Student: The target is a putative pre-16S rRNA nuclease from Candidatus Paceibacterota.

Target sequence: MTKVLAVDFGTKRVGLAISMGTLAVPLKVIPNDESLCSEMEKVLREENVQKVVVGLSEGEMAHKTEEFVKHFCPLFEQIEFEFFDETLSSNEVEKRLNQAGIKKATRSGPIDHFAAALILENWIEQTGFKG

Starting minibinder sequence: DEFLRRLSPEDRRRYREYTARARELAERNGLDPDAYDDPDANSPEARLAQVALGYLYFVIILGIVAGGREEGERKIERAFERVEELIREYRAAQ

Tutor: Every structure and effect we discuss comes from a computer prediction of the interface, not from measurement.

Student: What happens when we swap the binder's leucine 86 to valine?

Tutor: The modelled interaction stays about the same. Leu86, in the binder's fifth helix, rests against the target's Leu23. With valine the pose shifts: Val86 reaches both Met20 and Leu23 on the target, and the binder's Val83 also meets Leu23. The added contacts bring no clear gain, so the starting sequence remains the working design.

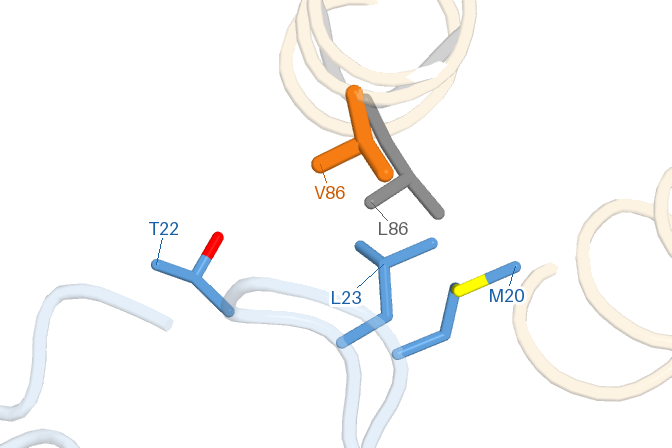
Leucine 86 to valine near target Met20, Thr22 and Leu23, with the old binder laid onto the new pose, the old side chain gray, the new one orange and target residues blue. Only one of the repeated predictions is pictured each time, with dashes for its possible hydrogen bonds; a bond that most other predictions lack is treated as absent in the text.

Student: And arginine 82 to lysine, in the same helix?

Tutor: There is no real change in the modelled interaction. Arg82 hydrogen bonds to the target's Thr22, including its backbone, and lies against Leu23. Lysine gives up those bonds, keeps the Leu23 contact and forms a salt bridge with the target's Glu121. One polar partner may be standing in for another, or neither may matter much. We keep arginine.

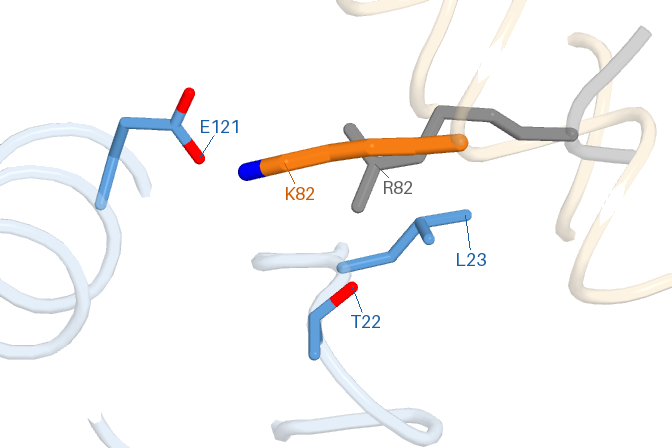
Arginine 82 to lysine, with target Thr22, Leu23 and Glu121.

Student: What about arginine 82 to glycine?

Tutor: That weakens the modelled interaction. With no side chain, the position loses its bonds to Thr22 and only grazes Leu23. The binder's Tyr55 picks up the target's Val25, but that doesn't compensate. Since lysine copes without the Thr22 bonds, the likelier cost is the lost packing, perhaps along with glycine's tendency to loosen a helix.

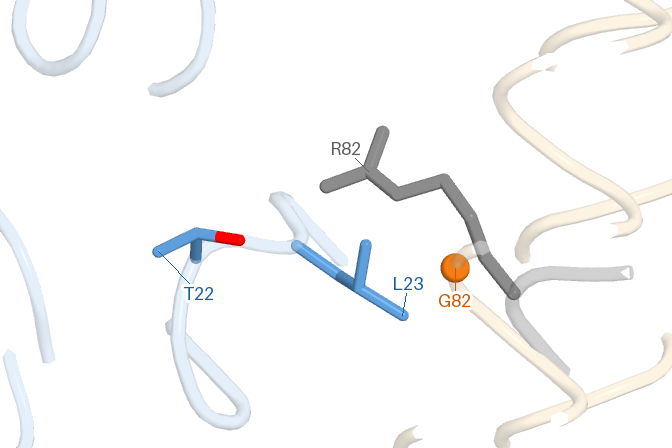
Arginine 82 to glycine, beside target Thr22 and Leu23.

Student: How does tyrosine 55 to lysine fare?

Tutor: The modelled interaction gets much weaker. Tyr55, in the binder's fourth helix, sets its ring against the target's Leu23. With lysine the binder has no reliable predicted placement, so there are no new contacts to interpret. A flexible, charged chain is plausibly a poor substitute for a broad ring on this greasy strand.

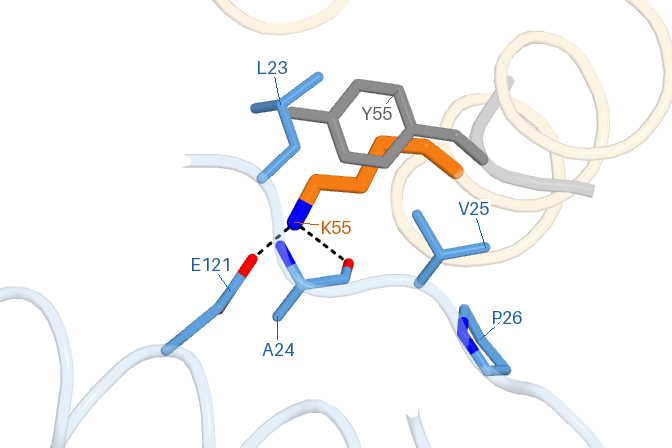
Tyrosine 55 to lysine, with target Leu23, Ala24, Val25, Pro26 and Glu121.

Student: Over in the binder's first helix, what does arginine 6 to asparagine do?

Tutor: It leaves the modelled interaction essentially unchanged. Arg6 hydrogen bonds to the backbone of the target's Gln99 and leans on Ala100 and Gly101. The shorter asparagine only brushes that stretch and nearby Ile102. Those contacts appear dispensable, but removing them gains nothing, so Arg6 stays.

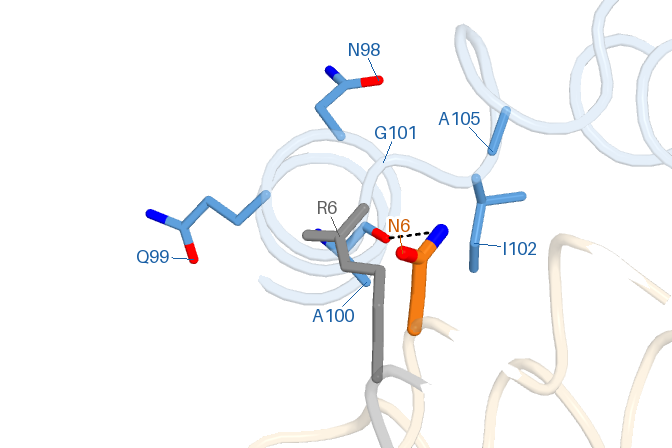
Arginine 6 to asparagine, near target Gln99, Ala100, Gly101 and Ile102.

Student: Suppose we swap arginine 82 to leucine.

Tutor: The modelled interaction holds level. Leucine's side chain cannot hydrogen bond to the target's Thr22, yet it still packs against Leu23. Arginine, lysine and leucine all offer a run of nonpolar carbons that glycine lacks, which suggests that covering Leu23 is this position's main job. The working design is still the starting one.

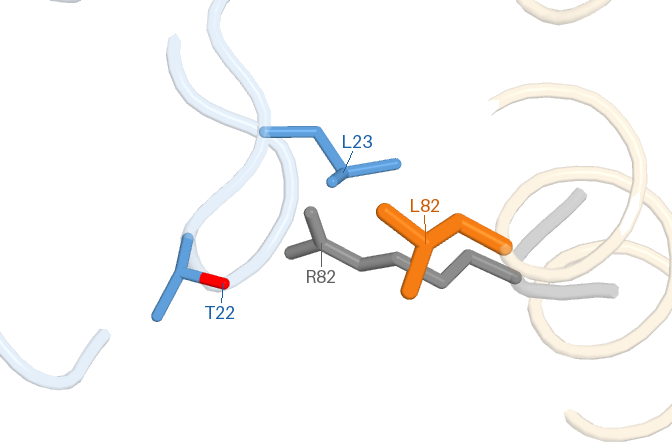
Arginine 82 to leucine, with target Thr22 and Leu23.

Student: What comes of arginine 47 to isoleucine?

Tutor: A weaker modelled interaction. The binder's Arg47, in the fourth helix, forms a salt bridge with the target's Glu47, which happens to share its number. Isoleucine makes no lasting contact with the target. A nonpolar side chain probably suits this acidic neighborhood less well than a positive one.

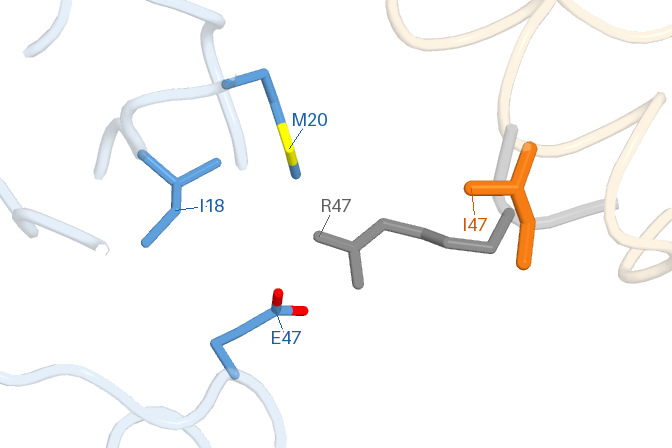
Arginine 47 to isoleucine, near target Ile18, Met20 and Glu47.

Student: And phenylalanine 3 to tyrosine?

Tutor: This mutant's modelled interaction is about as strong as the working design's. Phe3, in the first helix, just skims the target's Ala100, Gly101 and Ala105. Tyrosine, which adds a hydroxyl to the ring, settles against the target's Ile102. The closer contact brings no evident benefit, and we don't carry it forward.

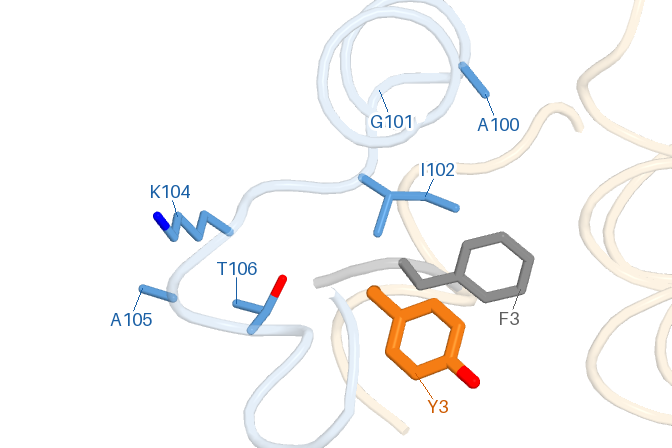
Phenylalanine 3 to tyrosine, with target Ala100, Gly101, Ile102 and Ala105.

Student: What does the prediction say about tyrosine 55 to methionine?

Tutor: The modelled interaction weakens sharply. In place of the ring lying on the target's Leu23 there is a flexible chain, and the binder has no dependable docking position. Methionine is nonpolar and uncharged, so lysine's charge cannot be the whole explanation at this site. I infer that tyrosine's flat shape, its hydroxyl or both are important.

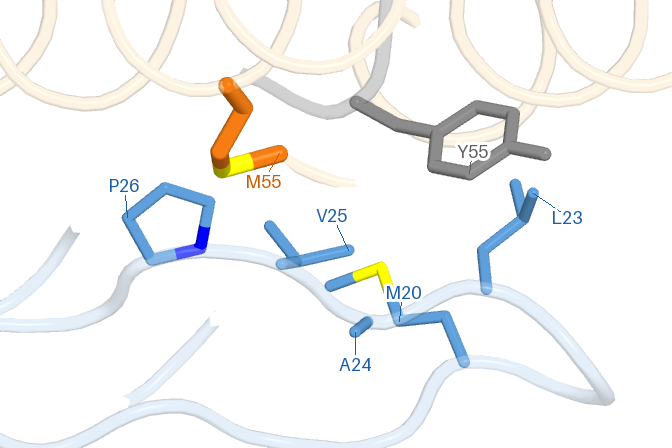
Tyrosine 55 to methionine, near target Met20, Leu23, Ala24, Val25 and Pro26.

Student: One turn along that helix, what about phenylalanine 58 to histidine?

Tutor: That makes the modelled interaction far weaker. Phe58 sits among the target's Pro26, on a strand, and Phe114, Ala117 and Leu118, on a helix. With histidine, how the binder docks becomes uncertain. Histidine is aromatic too, but smaller and more polar, so it is probably a poor match for such a hydrophobic pocket.

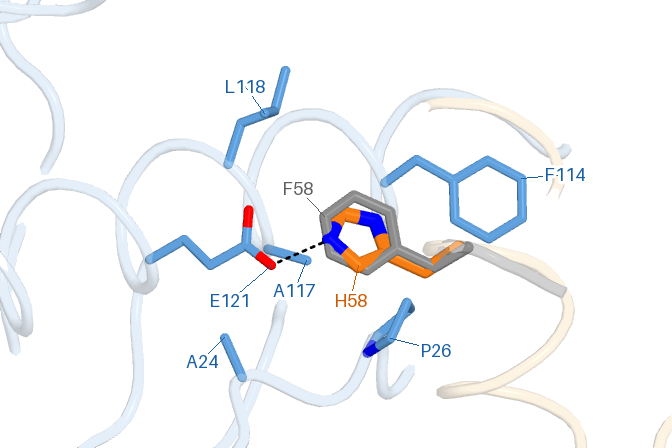
Phenylalanine 58 to histidine, with target Pro26, Phe114, Ala117 and Leu118.

Student: How about valine 51 to alanine?

Tutor: The modelled interaction gets stronger. Val51, in the fourth helix, packs against the target's Met20 and Val25, and alanine keeps both contacts. The binder's Leu86 now reaches Met20 as well. The smaller side chain may let the two helices settle more closely against the target, and alanine also suits a helix better than valine does. This mutant becomes the working design.

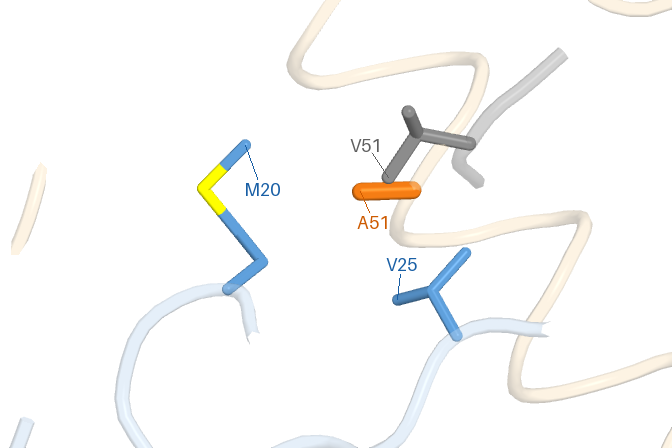
Valine 51 to alanine, beside target Met20 and Val25.

Student: With Ala51 in place, what does arginine 6 to asparagine do?

Tutor: It makes little difference to the modelled interaction. In this working design Arg6 lies against the target's Ile102, whereas asparagine makes only glancing contact with Ala100 and Gly101. Arginine's partners have changed, yet losing them again costs nothing clear, which suggests a peripheral position. We leave it as arginine.

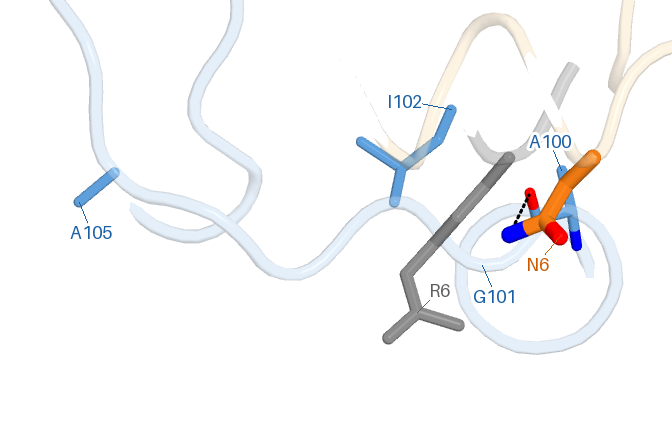
Arginine 6 to asparagine in the Ala51 design, near target Ala100, Gly101 and Ile102.

Student: And phenylalanine 58 to arginine?

Tutor: Here the modelled interaction is much weaker. The binder takes a different pose, and position 58 loses its contacts with the target's Pro26, Phe114 and Ala117. Arg58 instead forms salt bridges with Glu94 and Glu121, hydrogen bonds to Asn122, and lies along Leu97, Leu118 and Glu121, all on the target. As with histidine, a polar group seems unable to replace the nonpolar ring, even when it finds partners elsewhere.

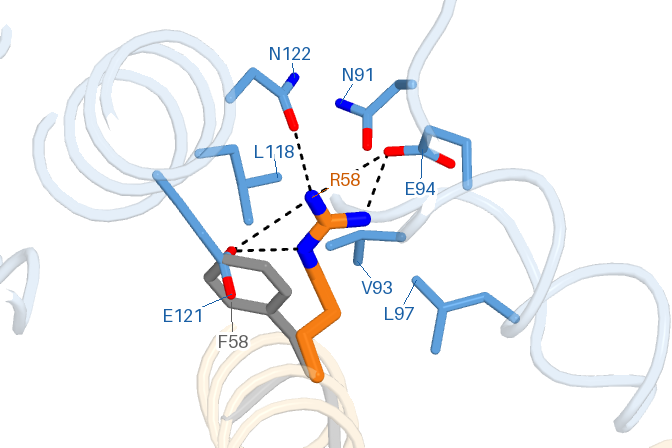
Phenylalanine 58 to arginine, with the old binder laid onto the new pose, near target Glu94, Leu97, Leu118, Glu121 and Asn122.

Student: What does leucine 86 to valine do in the Ala51 design?

Tutor: It strengthens the modelled interaction. Valine touches the target's Met20 and Leu23, just as leucine does here. Elsewhere, the binder's Val83 gains Leu23 and its Leu62 gains the target's Phe114, while Arg82 loses its hydrogen bond to the Thr22 backbone. The same swap is neutral alongside Val51, so its value depends on context, perhaps because the two smaller side chains together allow a snugger fit. The working design now carries Ala51 and Val86.

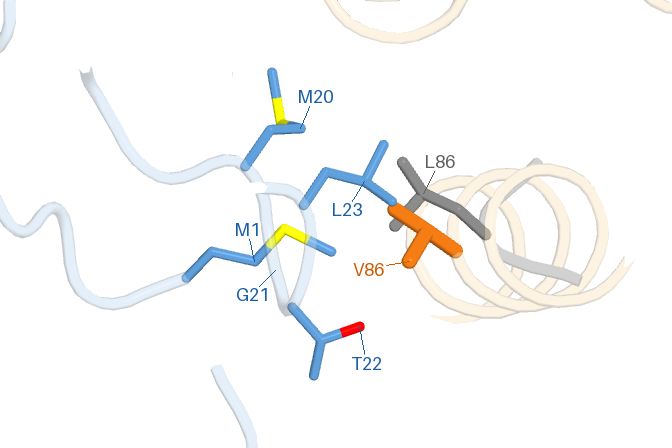
Leucine 86 to valine in the Ala51 design, with target Met20, Thr22 and Leu23.

Student: What about aspartate 38 to asparagine?

Tutor: The modelled interaction is much as before. Position 38 lies in a binder loop, and neither side chain keeps up any contact with the target. Removing a negative charge there appears to matter little, so we retain aspartate.

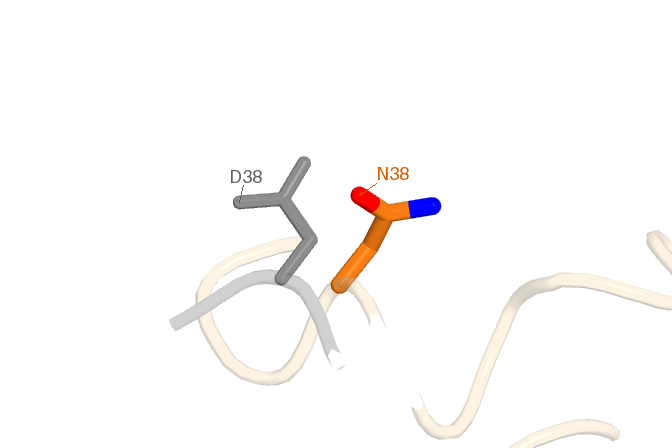
Aspartate 38 to asparagine, with no target residue close enough to be drawn.

Student: How does arginine 6 to methionine turn out?

Tutor: Neither clearly stronger nor weaker in the model. Arg6 now rests on the target's Gly101 and hydrogen bonds to its backbone, while methionine lies against Ala105 instead. The binder's Ala51 gains contact with the target's Val25, and its Leu62 loses Phe114. Position 6 evidently tolerates quite different chemistry, and the working design stays as it is.

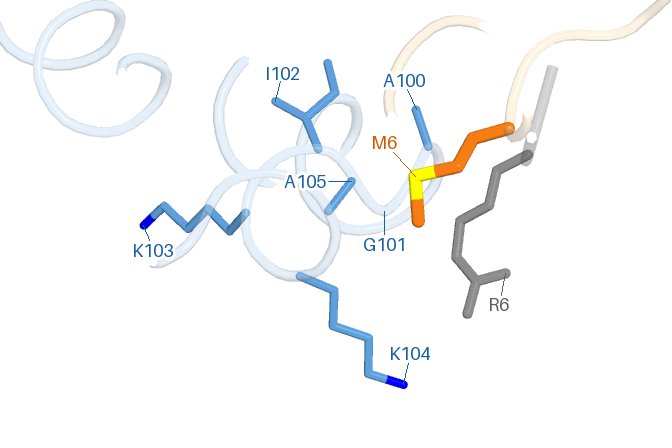
Arginine 6 to methionine, near target Gly101, Ile102 and Ala105.

Student: And arginine 47 to lysine?

Tutor: The modelled interaction hardly moves. Arg47 pairs with the target's Glu47 but also sits near its Lys3, a like charge. Lysine holds no steady contact, and again the binder's Ala51 gains Val25 while Leu62 loses Phe114. So the salt bridge itself seems unnecessary. The contacts don't explain why isoleucine does worse in the starting design, though keeping a positive or water-friendly side chain may help. Arginine stays.

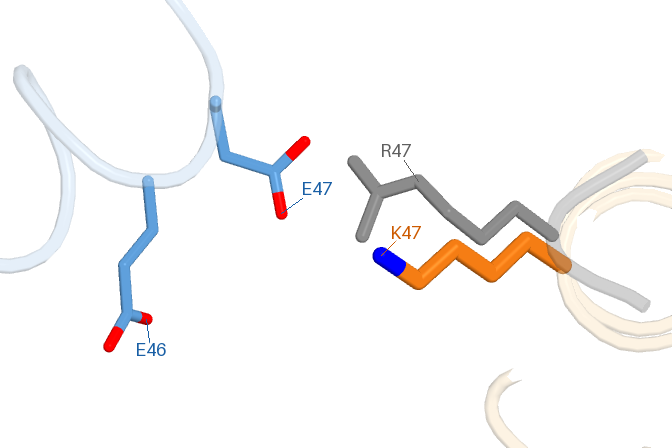
Arginine 47 to lysine, beside target Glu46 and Glu47.

Student: What happens with leucine 62 to aspartate?

Tutor: The modelled interaction gets weaker. Leu62, in the fourth helix, packs against the target's Phe114. Aspartate trades that for a salt bridge with the target's Arg96. Other mutants lose the Phe114 contact without harm, so the cost may come from placing a charge beside a hydrophobic patch, or from aspartate's poor fit in a helix. We keep leucine.

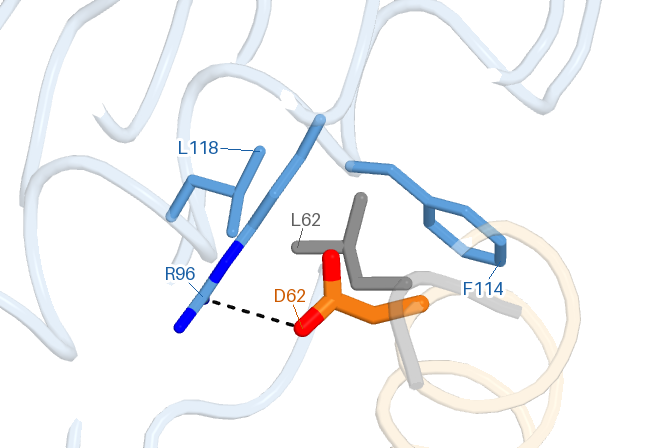
Leucine 62 to aspartate, with target Arg96, Phe114 and Leu118.

Student: What about valine 86 to alanine?

Tutor: This swap weakens the modelled interaction. Val86 spans the target's Met20 and Leu23, but alanine reaches only Leu23. The binder's Val83 also loses Leu23, and its Leu62 loses Phe114. There are gains: binder Leu48 meets Met20, Ala51 meets Val25, and Arg82 recovers its bond to the Thr22 backbone. They don't make up the difference, and alanine is probably too small to fill this space.

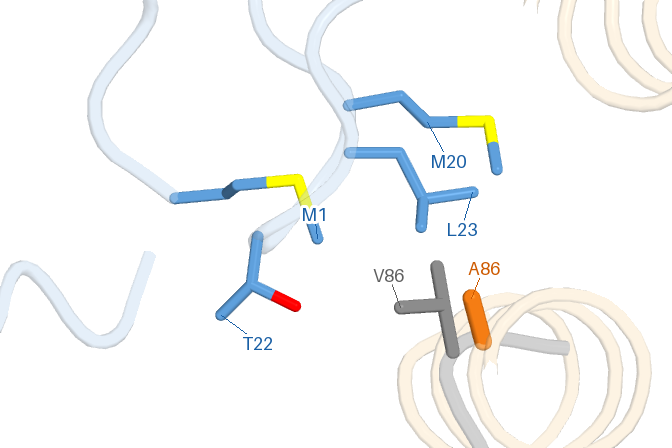
Valine 86 to alanine, near target Met1, Met20, Thr22 and Leu23.

Student: Which design comes out best overall?

Tutor: The one with two swaps, valine 51 to alanine and leucine 86 to valine. Its modelled interaction is much stronger than the starting design's, and its interface is predicted with confidence.

Final sequence: DEFLRRLSPEDRRRYREYTARARELAERNGLDPDAYDDPDANSPEARLAQAALGYLYFVIILGIVAGGREEGERKIERAFERVEEVIREYRAAQ

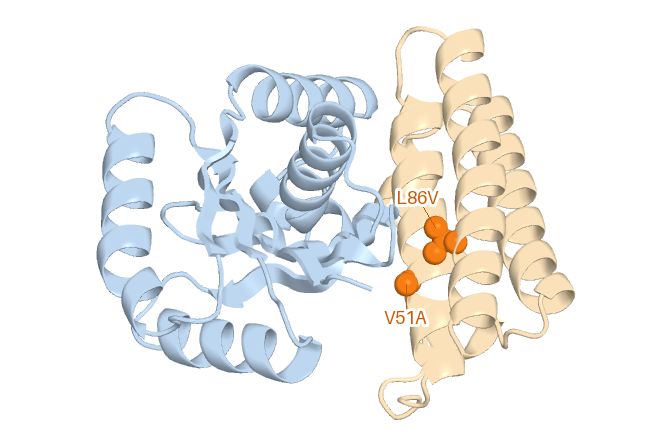
The whole final complex, with the target pale blue, the binder pale orange and the side chains that differ from the start as orange spheres.

Student: So what does this target want from a binder?

Tutor: The predictions favor a mostly hydrophobic interface built on the binder's fourth and fifth helices, with two aromatic anchors. Phe58 fills the pocket formed by the target's Pro26, Phe114, Ala117 and Leu118. Tyr55 lies against the target's Leu23, Ala24 and Glu121, and in the final design it also hydrogen bonds to Glu121.

Around the target's Met20 and Leu23, size matters. The predictions favor small alanine at binder position 51, paired with mid-sized valine at 86. Position 82 needs enough side chain to cover Leu23, whether arginine, lysine or leucine. Position 62 does better with leucine than aspartate, and 47 accepts arginine or lysine. Positions 3, 6 and 38 tolerate the swaps tried.

They disfavor replacing either anchor with a flexible or more polar side chain, cutting back to glycine at 82 or alanine at 86, and putting isoleucine at 47. Above all, avoid trading nonpolar packing at 58 or 62 for a salt bridge, since in both places the predicted binding suffers.